User: The site on this target, a 4Fe-4S dicluster domain-containing protein from a Candidatus Fraserbacteria bacterium, features a phenylalanine in a loop, just after a proline and an aspartate.

The target sequence is: MERYPQGDWALVLESHRCKGCELCVESCPRQVLALNERDKVVIVKLEDCIFCGLCELRCPDFAIWLEKPVVLAEVAR

The starting 90-residue minibinder is: NRRRKFYYELKTMISRPFKLFMYRNFKSEEHQSKFREILHKIHSFFEDQFHEIFEKTPELQKSFDQFTSLRKRLFRRMERRFRRVIRRLL

A model of the two together, with the target as the first chain:
């Protein structure tokens, strides 16, 4: 699992779930995504991402999604 | 190719209610991550069986073509709702 933080958000990839269907690449309004030589989704222009969530909505295999950074205060000690 | 594209479009349509369910019912990143993993495993388990059935069933292929225009309208409405839910939870 790879997290790509930017601002208050992160774009997250689980490449082993990716089937190379291109739905996320086609849906991205800012052309942030592409497939690599193994037909796995990669981020090619993170700085252009507007965190719209279309890639997550389109991905049928849960290989890409959005999240906010986790705050460690969730664990009470 | 077009037959594999159909399967992935069907799969994304089936998975959207589960994504909405996840964000409405599981608020922590940990629970959401477990839910994604479970659904991915379930989908992967049936993936080969679905491809075989779909390739051998012309009626399903024809039904998808007829369903496509309705799917486009429903998808746009769900897309806007999904984006709002995501922004509130993330």
């Amino acid at each position: 699992m790879e997290r790509y933080p930017q601002g208050d958000w992160a774009l997250v990839l689980e490449s082993h779930r990716c089937k190379g269907c291109e739905l996320c690449v086609e849906s991205c309004p800012r052309q942030v995504l592409a497939l690599n030589e193994r037909d796995k989704v990669v981020i090619v222009k993170l700085e252009d991402c507007i965190f719209c969530g279309l890639c997550e909505l389109r991905c049928p295999d849960f290989a890409i999604w959005l999240e906010k950074p986790v705050v460690l205060a969730e664990v009470a000690r | 190719n077009r037959r594999r594209k159909f399967y992935y479009e069907l799969k994304t349509m089936i998975s959207r209610p589960f994504k909405l369910f996840m964000y409405r019912n599981f608020k922590s990143e940990e629970h959401q991550s477990k839910f994604r993993e479970i659904l991915h495993k379930i989908h992967s388990f049936f993936e080969d069986q679905f491809h075989e059935i779909f390739e051998k069933t012309p009626e399903l292929q024809k039904s998808f073509d007829q369903f496509t225009s309705l799917r486009k309208r429903l998808f746009r409405r769900m897309e806007r709702r999904f984006r709002r839910v995501i922004r509130r939870l993330l």

How do they fit together?

Expert: The structures and outcomes here all come from prediction, with no binding measured. The binder's first helix lies across target L23, L57, R58 and P60. Its second covers that phenylalanine, F62, along with D61 and W65, and its fourth also reaches L57. Each variant is built on the best design so far and compared with it.

User: Identify the impact of R16E/F46Y on binding strength.

Expert: Predicted binding strength increases, and both swaps are kept. Binder R16 lies against target L57, close to the like charge of R58. E16 keeps the packing without that repulsion, which may help. However, the pose shifts, and Y46, though it makes no steady contact, could share the credit.

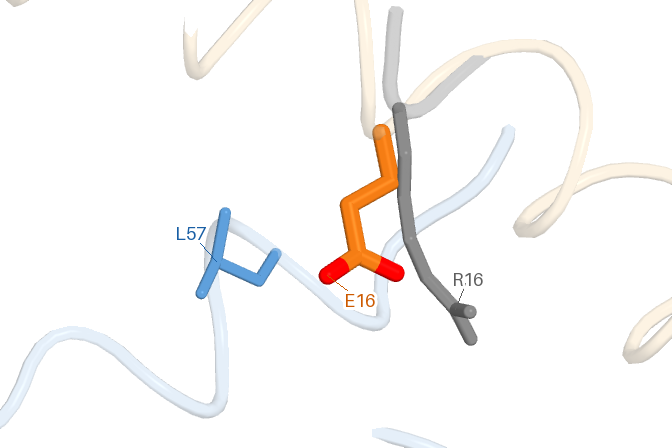
R16E beside target L57, with the old side chain gray, the new one orange and the target's residues blue. Only one of the repeated predictions is pictured each time, with dashes for its possible hydrogen bonds; some don't hold up in repeat predictions, and the text doesn't count them.

User: Does Y8R/T12M/S15D/M22F represent an improvement?

Expert: No, a large predicted regression, with no reliable placement of the binder. Before the swaps, binder Y8 rests on target K19, C21 and P60, T12 hydrogen-bonds to the backbone of target L57 and R58, and S15 meets target F62. Charge or bulk may disrupt this close fit, but no single swap can be blamed.

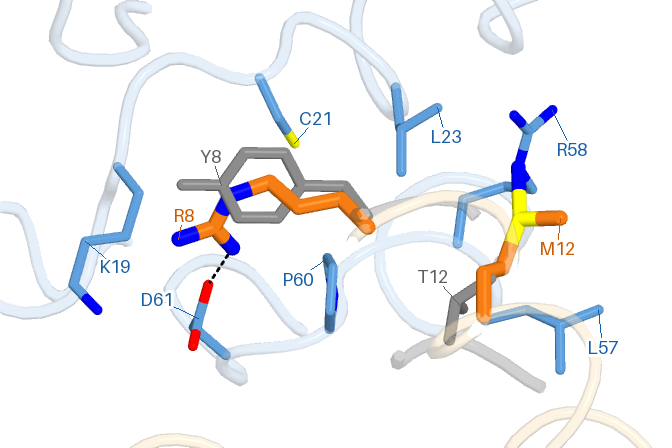
Y8R and T12M with target K19, C21, L23, L57, R58, P60 and D61.

User: Compared with the best design so far, does R4L/K19W/Y23G/H40E improve binding?

Expert: No, predicted binding declines sharply, and the model finds no convincing pose. Binder R4 and K19 hydrogen-bond to the target's backbone, Y23 bonds to target E56, and H40 sits against target R17 and F62. Disturbing them all together probably costs too many anchors.

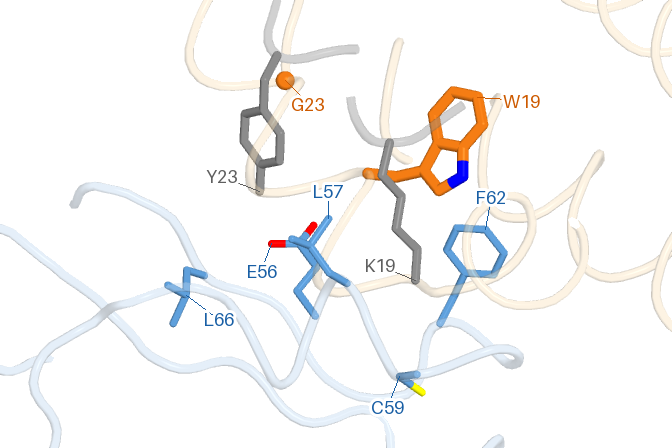
K19W and Y23G, laid onto the earlier design's pose, with target E56, L57, C59, F62 and L66.

User: Say whether T12S/K19Y raises binding.

Expert: It does in the prediction, and both swaps carry forward. Binder S12 keeps threonine's hydrogen bond to the backbone of target R58 while shedding its other contacts. Binder Y19 gives up lysine's backbone bonds but still packs on target E56, L57 and F62, suggesting that this partly hydrophobic patch doesn't need a positive charge.

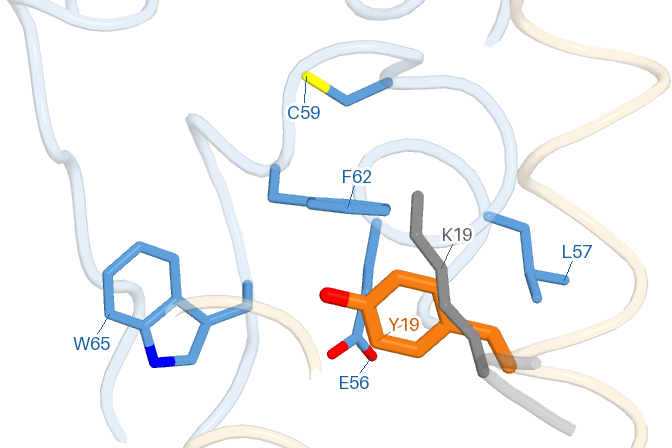
K19Y with target E56, L57, C59, F62 and W65.

User: Suppose Y19T/R36F is introduced. What happens to binding?

Expert: It is expected to weaken greatly, leaving no dependable pose. Binder R36 forms a salt bridge with target E56, lies on W65 and hydrogen-bonds to the L66 backbone. Phenylalanine can supply neither polar link. Threonine also puts a hydroxyl near target L57, so either swap could be responsible.

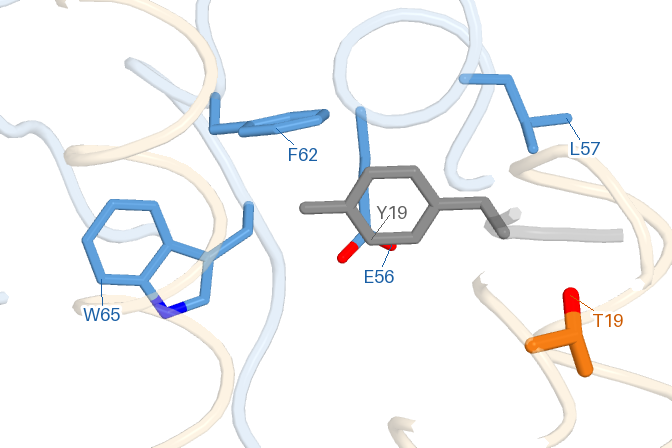
Y19T, laid onto the earlier design's pose, with target E56, L57, F62 and W65.

User: What is the impact of K11R/E29I?

Expert: Predicted binding strength decreases. Binder R11 retains lysine's packing on target P60 and salt bridge to D61, but comes near the positive target K19. Binder I29 trades glutamate's contact with target K68 for a faint brush with R3 and E67. Binder R36 also loses its backbone bond, and the cause is unclear.

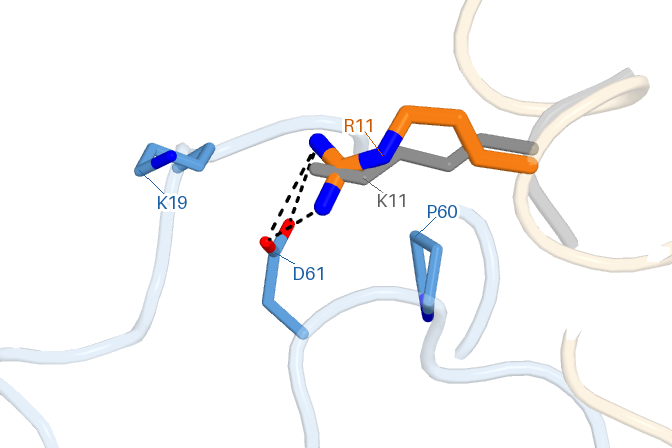
K11R with target K19, P60 and D61.

User: Is the L39A variant an improvement?

Expert: No, a predicted regression. Binder L39 only grazes target F62, whereas alanine packs against it, so local contacts don't explain the drop. Leucine may help hold the binder's second helix in position, since R36 on that helix again loses its bond to target L66.

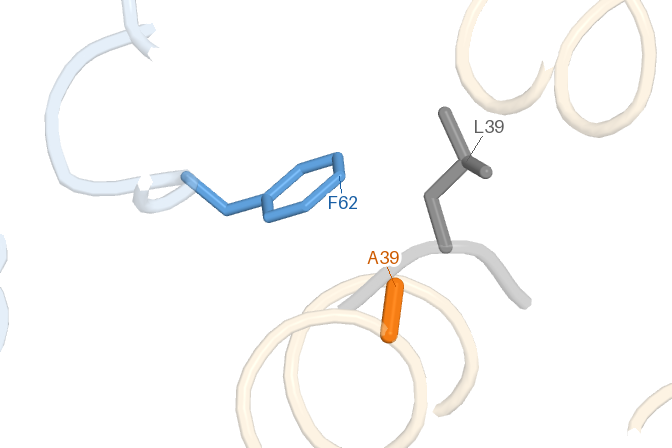
L39A beside target F62.

User: Against the best design so far, does E29I/S33N/H40Y/K72R bind better?

Expert: Yes, predicted binding improves, and all four swaps stay. Binder I29 now packs on target E67 as well as K68, and N33 hydrogen-bonds to E67 where serine had no steady partner. Y40 keeps histidine's contacts with target R17 and F62 but leaves W65, while binder E37 gains a salt bridge to R17. R72 makes no steady contact. The second helix seems better attached, though no swap is isolated.

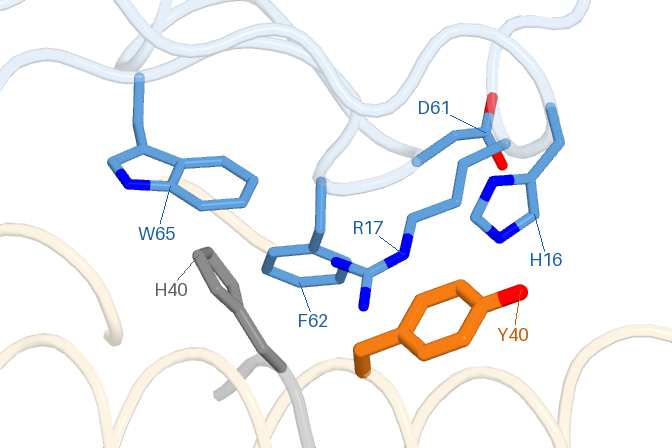
H40Y with target H16, R17, D61, F62 and W65.

User: Say whether L20I/L89R raises binding.

Expert: It doesn't; it lowers predicted binding. Binder L20 loses a marginal touch on target A76, and position 89 has no steady contact either way. The effect may be indirect, as binder R36 loses its bond to target L66 and binder H43 its bond to target D61.

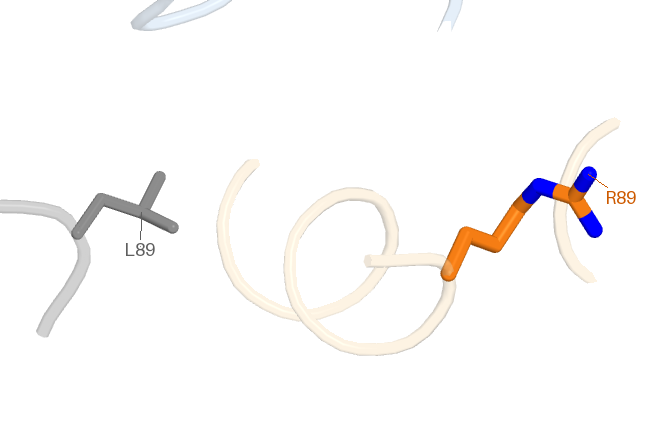
L89R, with the old binder laid onto the new pose and no target residue close enough to draw.

User: Suppose the binder carries E47D/R71Q. What happens?

Expert: Binding is expected to weaken. Binder E47 forms a salt bridge with target K19 while sitting near the negative D61. Aspartate, one carbon shorter, loses the bridge and keeps the repulsion. That is the likelier cause, since binder position 71 has no steady target contact.

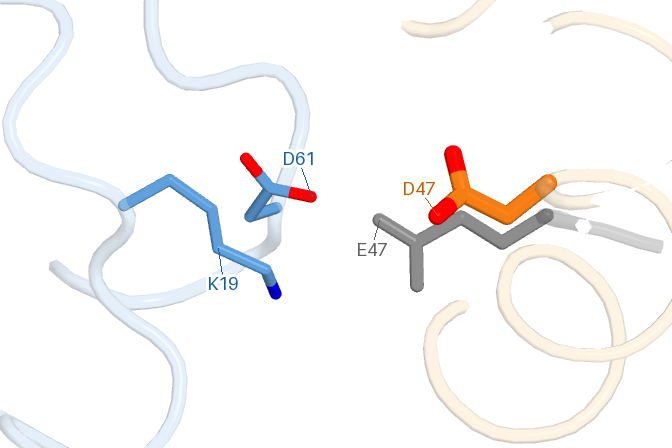
E47D with target K19 and D61.

User: Identify the impact of E16D.

Expert: Predicted binding strength falls steeply. Binder E16 packs on target L57, which aspartate hardly reaches, and binder H43 and E47 lose their links to target D61 and K19. With the charge unchanged, side-chain length probably matters, and aspartate is also less suited to a helix.

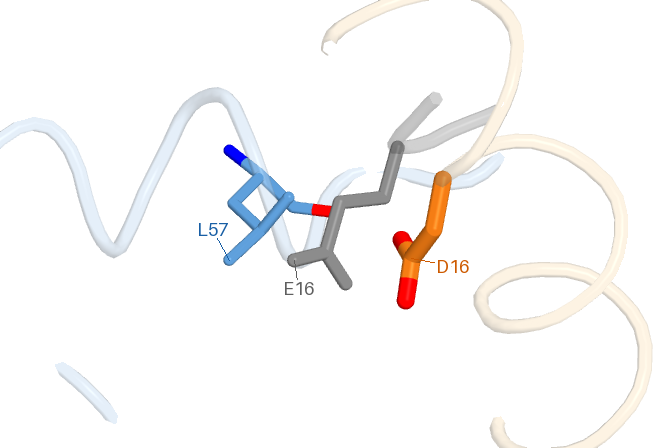
E16D beside target L57.

User: Does R36K/Y40L represent an improvement?

Expert: No, a large predicted regression. Binder K36 reproduces arginine's contacts, and L40 still meets target R17 and F62, adding W65. Yet the pose shifts, binder I29 and N33 let go of target E67, and binder E37 loses its bridge to R17. The larger original side chains may set the helix's position.

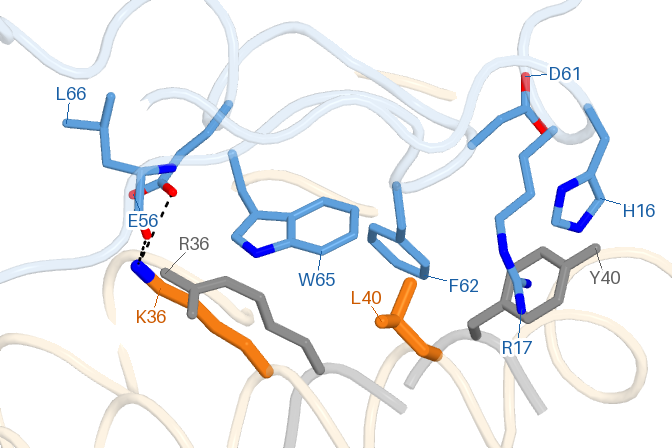
R36K and Y40L with target H16, R17, E56, D61, F62, W65 and L66.

User: Compared with the best design so far, does E47Y/R71D improve binding?

Expert: No, predicted binding declines sharply. Binder Y47 makes no steady contact, so the bridge to target K19 disappears, and binder H43 comes off target D61. Losing that bridge plausibly outweighs relieving the repulsion from D61, although D71, away from the interface, could contribute.

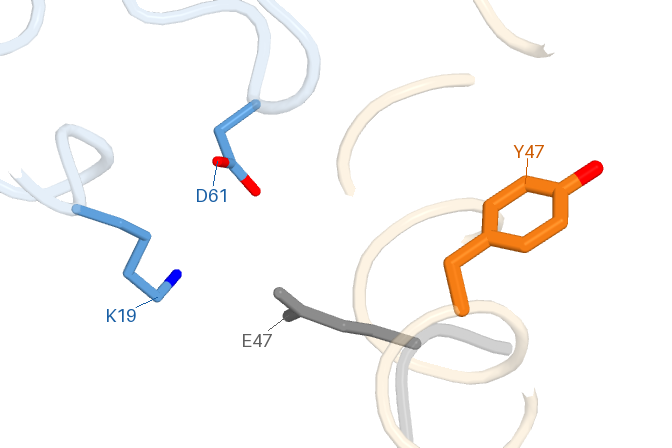
E47Y with target K19 and D61.

User: Say whether Y19V raises binding.

Expert: It does, according to the model, and valine is kept. Binder V19 still packs on target E56 and L57, though it drops tyrosine's contact with F62. The contacts don't explain the gain, but a compact nonpolar side chain may fit more easily. Threonine is about the same size, so the Y19T/R36F result more likely reflects its polarity or the loss of R36.

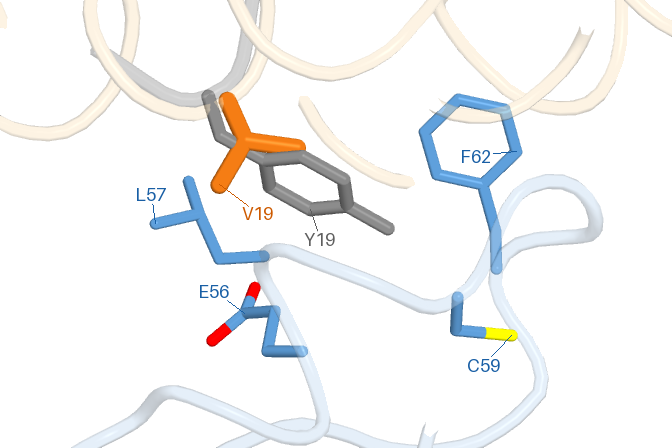
Y19V with target E56, L57, C59 and F62.

User: Suppose E16R/F82E is introduced. What happens to binding?

Expert: It is expected to weaken. Binder R16 packs on target L57 as glutamate does. Binder F82 lies against target C52, V71, L72 and V75, a nonpolar patch ill suited to a charge, and E82 meets L57 instead as the pose shifts. Either the lost packing or the restored arginine could be the cause.

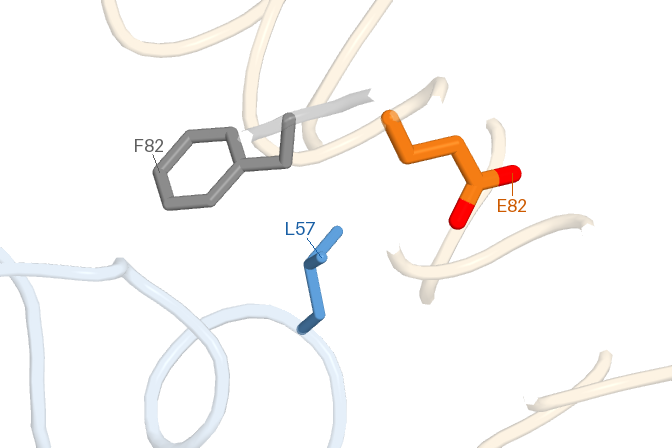
F82E beside target L57, with the old binder laid onto the new pose.

User: What impact does K11F/R81V have?

Expert: Predicted binding strength decreases greatly. Binder F11 cannot form lysine's salt bridge with target D61 and only skims P60. Binder V81 loses arginine's faint contacts with target E74, V75 and R77. The missing bridge looks like the greater cost.

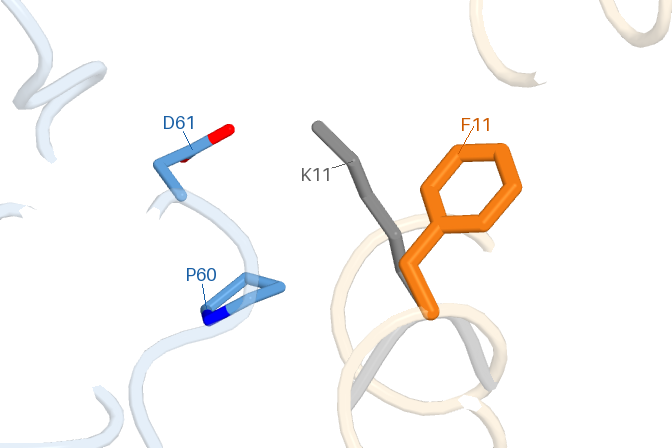
K11F with target P60 and D61.

User: Is M22D/F82L an improvement?

Expert: No, a large predicted regression. Binder L82 holds none of phenylalanine's contacts, and D22 loses methionine's slight touch on target E56, an acid that may repel it. The pose shifts, and binder H43 and E47 lose their polar links to target D61 and K19.

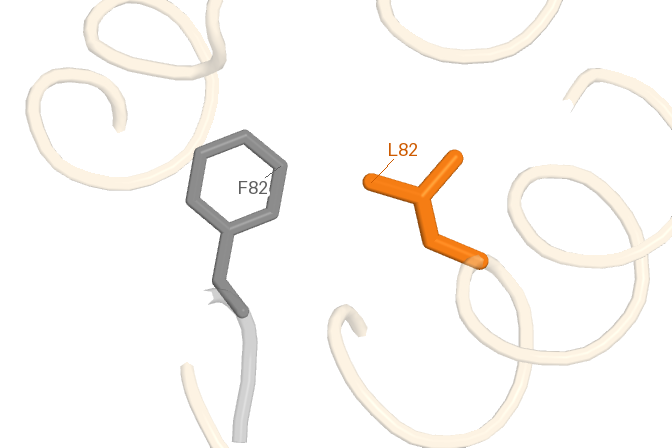
F82L, with the old binder laid onto the new pose and no target residue close enough to draw.

User: Against the best design so far, does Y23F/F75K bind better?

Expert: No, predicted binding declines so far that no pose is trustworthy. Binder Y23 hydrogen-bonds to target E56 and the L66 backbone, which phenylalanine, lacking the hydroxyl, cannot do. F75K replaces a ring lying on target L54 and R58 with a positive charge that R58 could repel. Either might suffice.

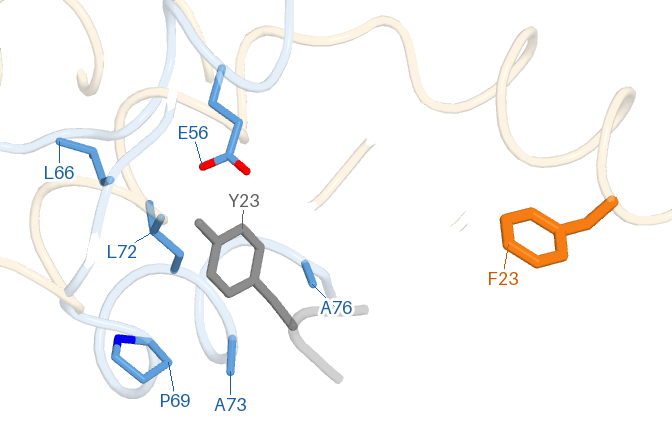
Y23F, laid onto the earlier design's pose, with target E56, L66, P69, L72, A73 and A76.

User: Say whether Q66R/E79M raises binding.

Expert: It does in the prediction, and both swaps are kept. Neither binder position contacts the target steadily before or after, so the reason is unclear. Binder S15 gains a hydrogen bond to the backbone of target C59, while binder K11 moves near the like charge of target K19.

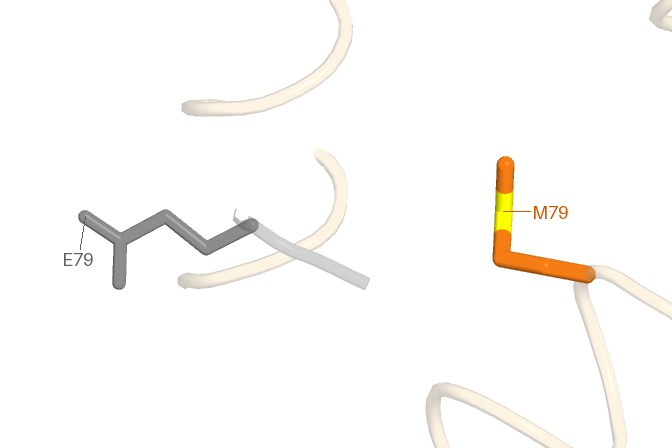
E79M, with the old binder laid onto the new pose and no target residue close enough to draw.

User: Which design comes out best overall?

Expert: That last variant, which has a confidently modelled interface and is predicted to bind far better than the start. It carries T12S/R16E/K19V/E29I/S33N/H40Y/F46Y/Q66R/K72R/E79M.

Its sequence is: NRRRKFYYELKSMISEPFVLFMYRNFKSIEHQNKFREILYKIHSFYEDQFHEIFEKTPELQKSFDRFTSLRRRLFRRMMRRFRRVIRRLL

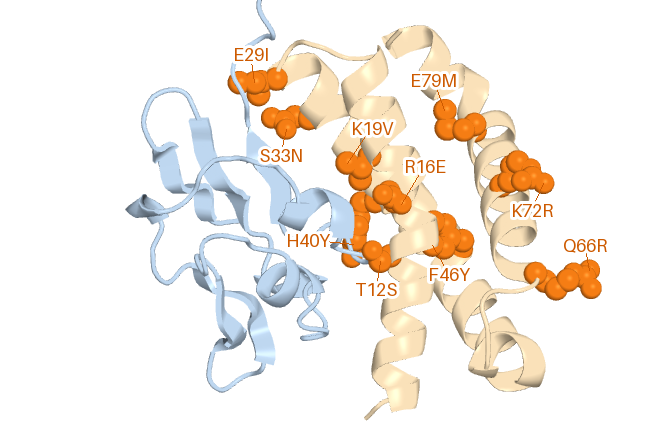
The whole final complex, with the target pale blue, the binder pale orange and the side chains that differ from the start as orange spheres.

User: What does this target want from a binder?

Expert: The predictions favor two helices that combine close packing with polar side chains of the right reach. On the binder's first helix, Y8 covers target K19 and C21, K11 pairs with target D61, and serines at 12 and 15 bond to the target's backbone. Target L57 takes glutamate at binder position 16, compact valine at 19 and leucine at 20, while binder Y23 offers a hydroxyl to target E56.

On the second helix, binder L39, Y40 and H43 surround target F62. Binder R36 ties target E56 to W65 and L66, I29 and N33 hold target E67, and E47 reaches target K19.

The clearest things to avoid are the single swaps E16D and L39A. With less certainty, because the swaps come in groups, the predictions also disfavor breaking the salt bridges at binder positions 11, 36 and 47, removing the hydroxyl of Y23, or replacing F75 and F82, even though those two rings have no steady contact in the final model.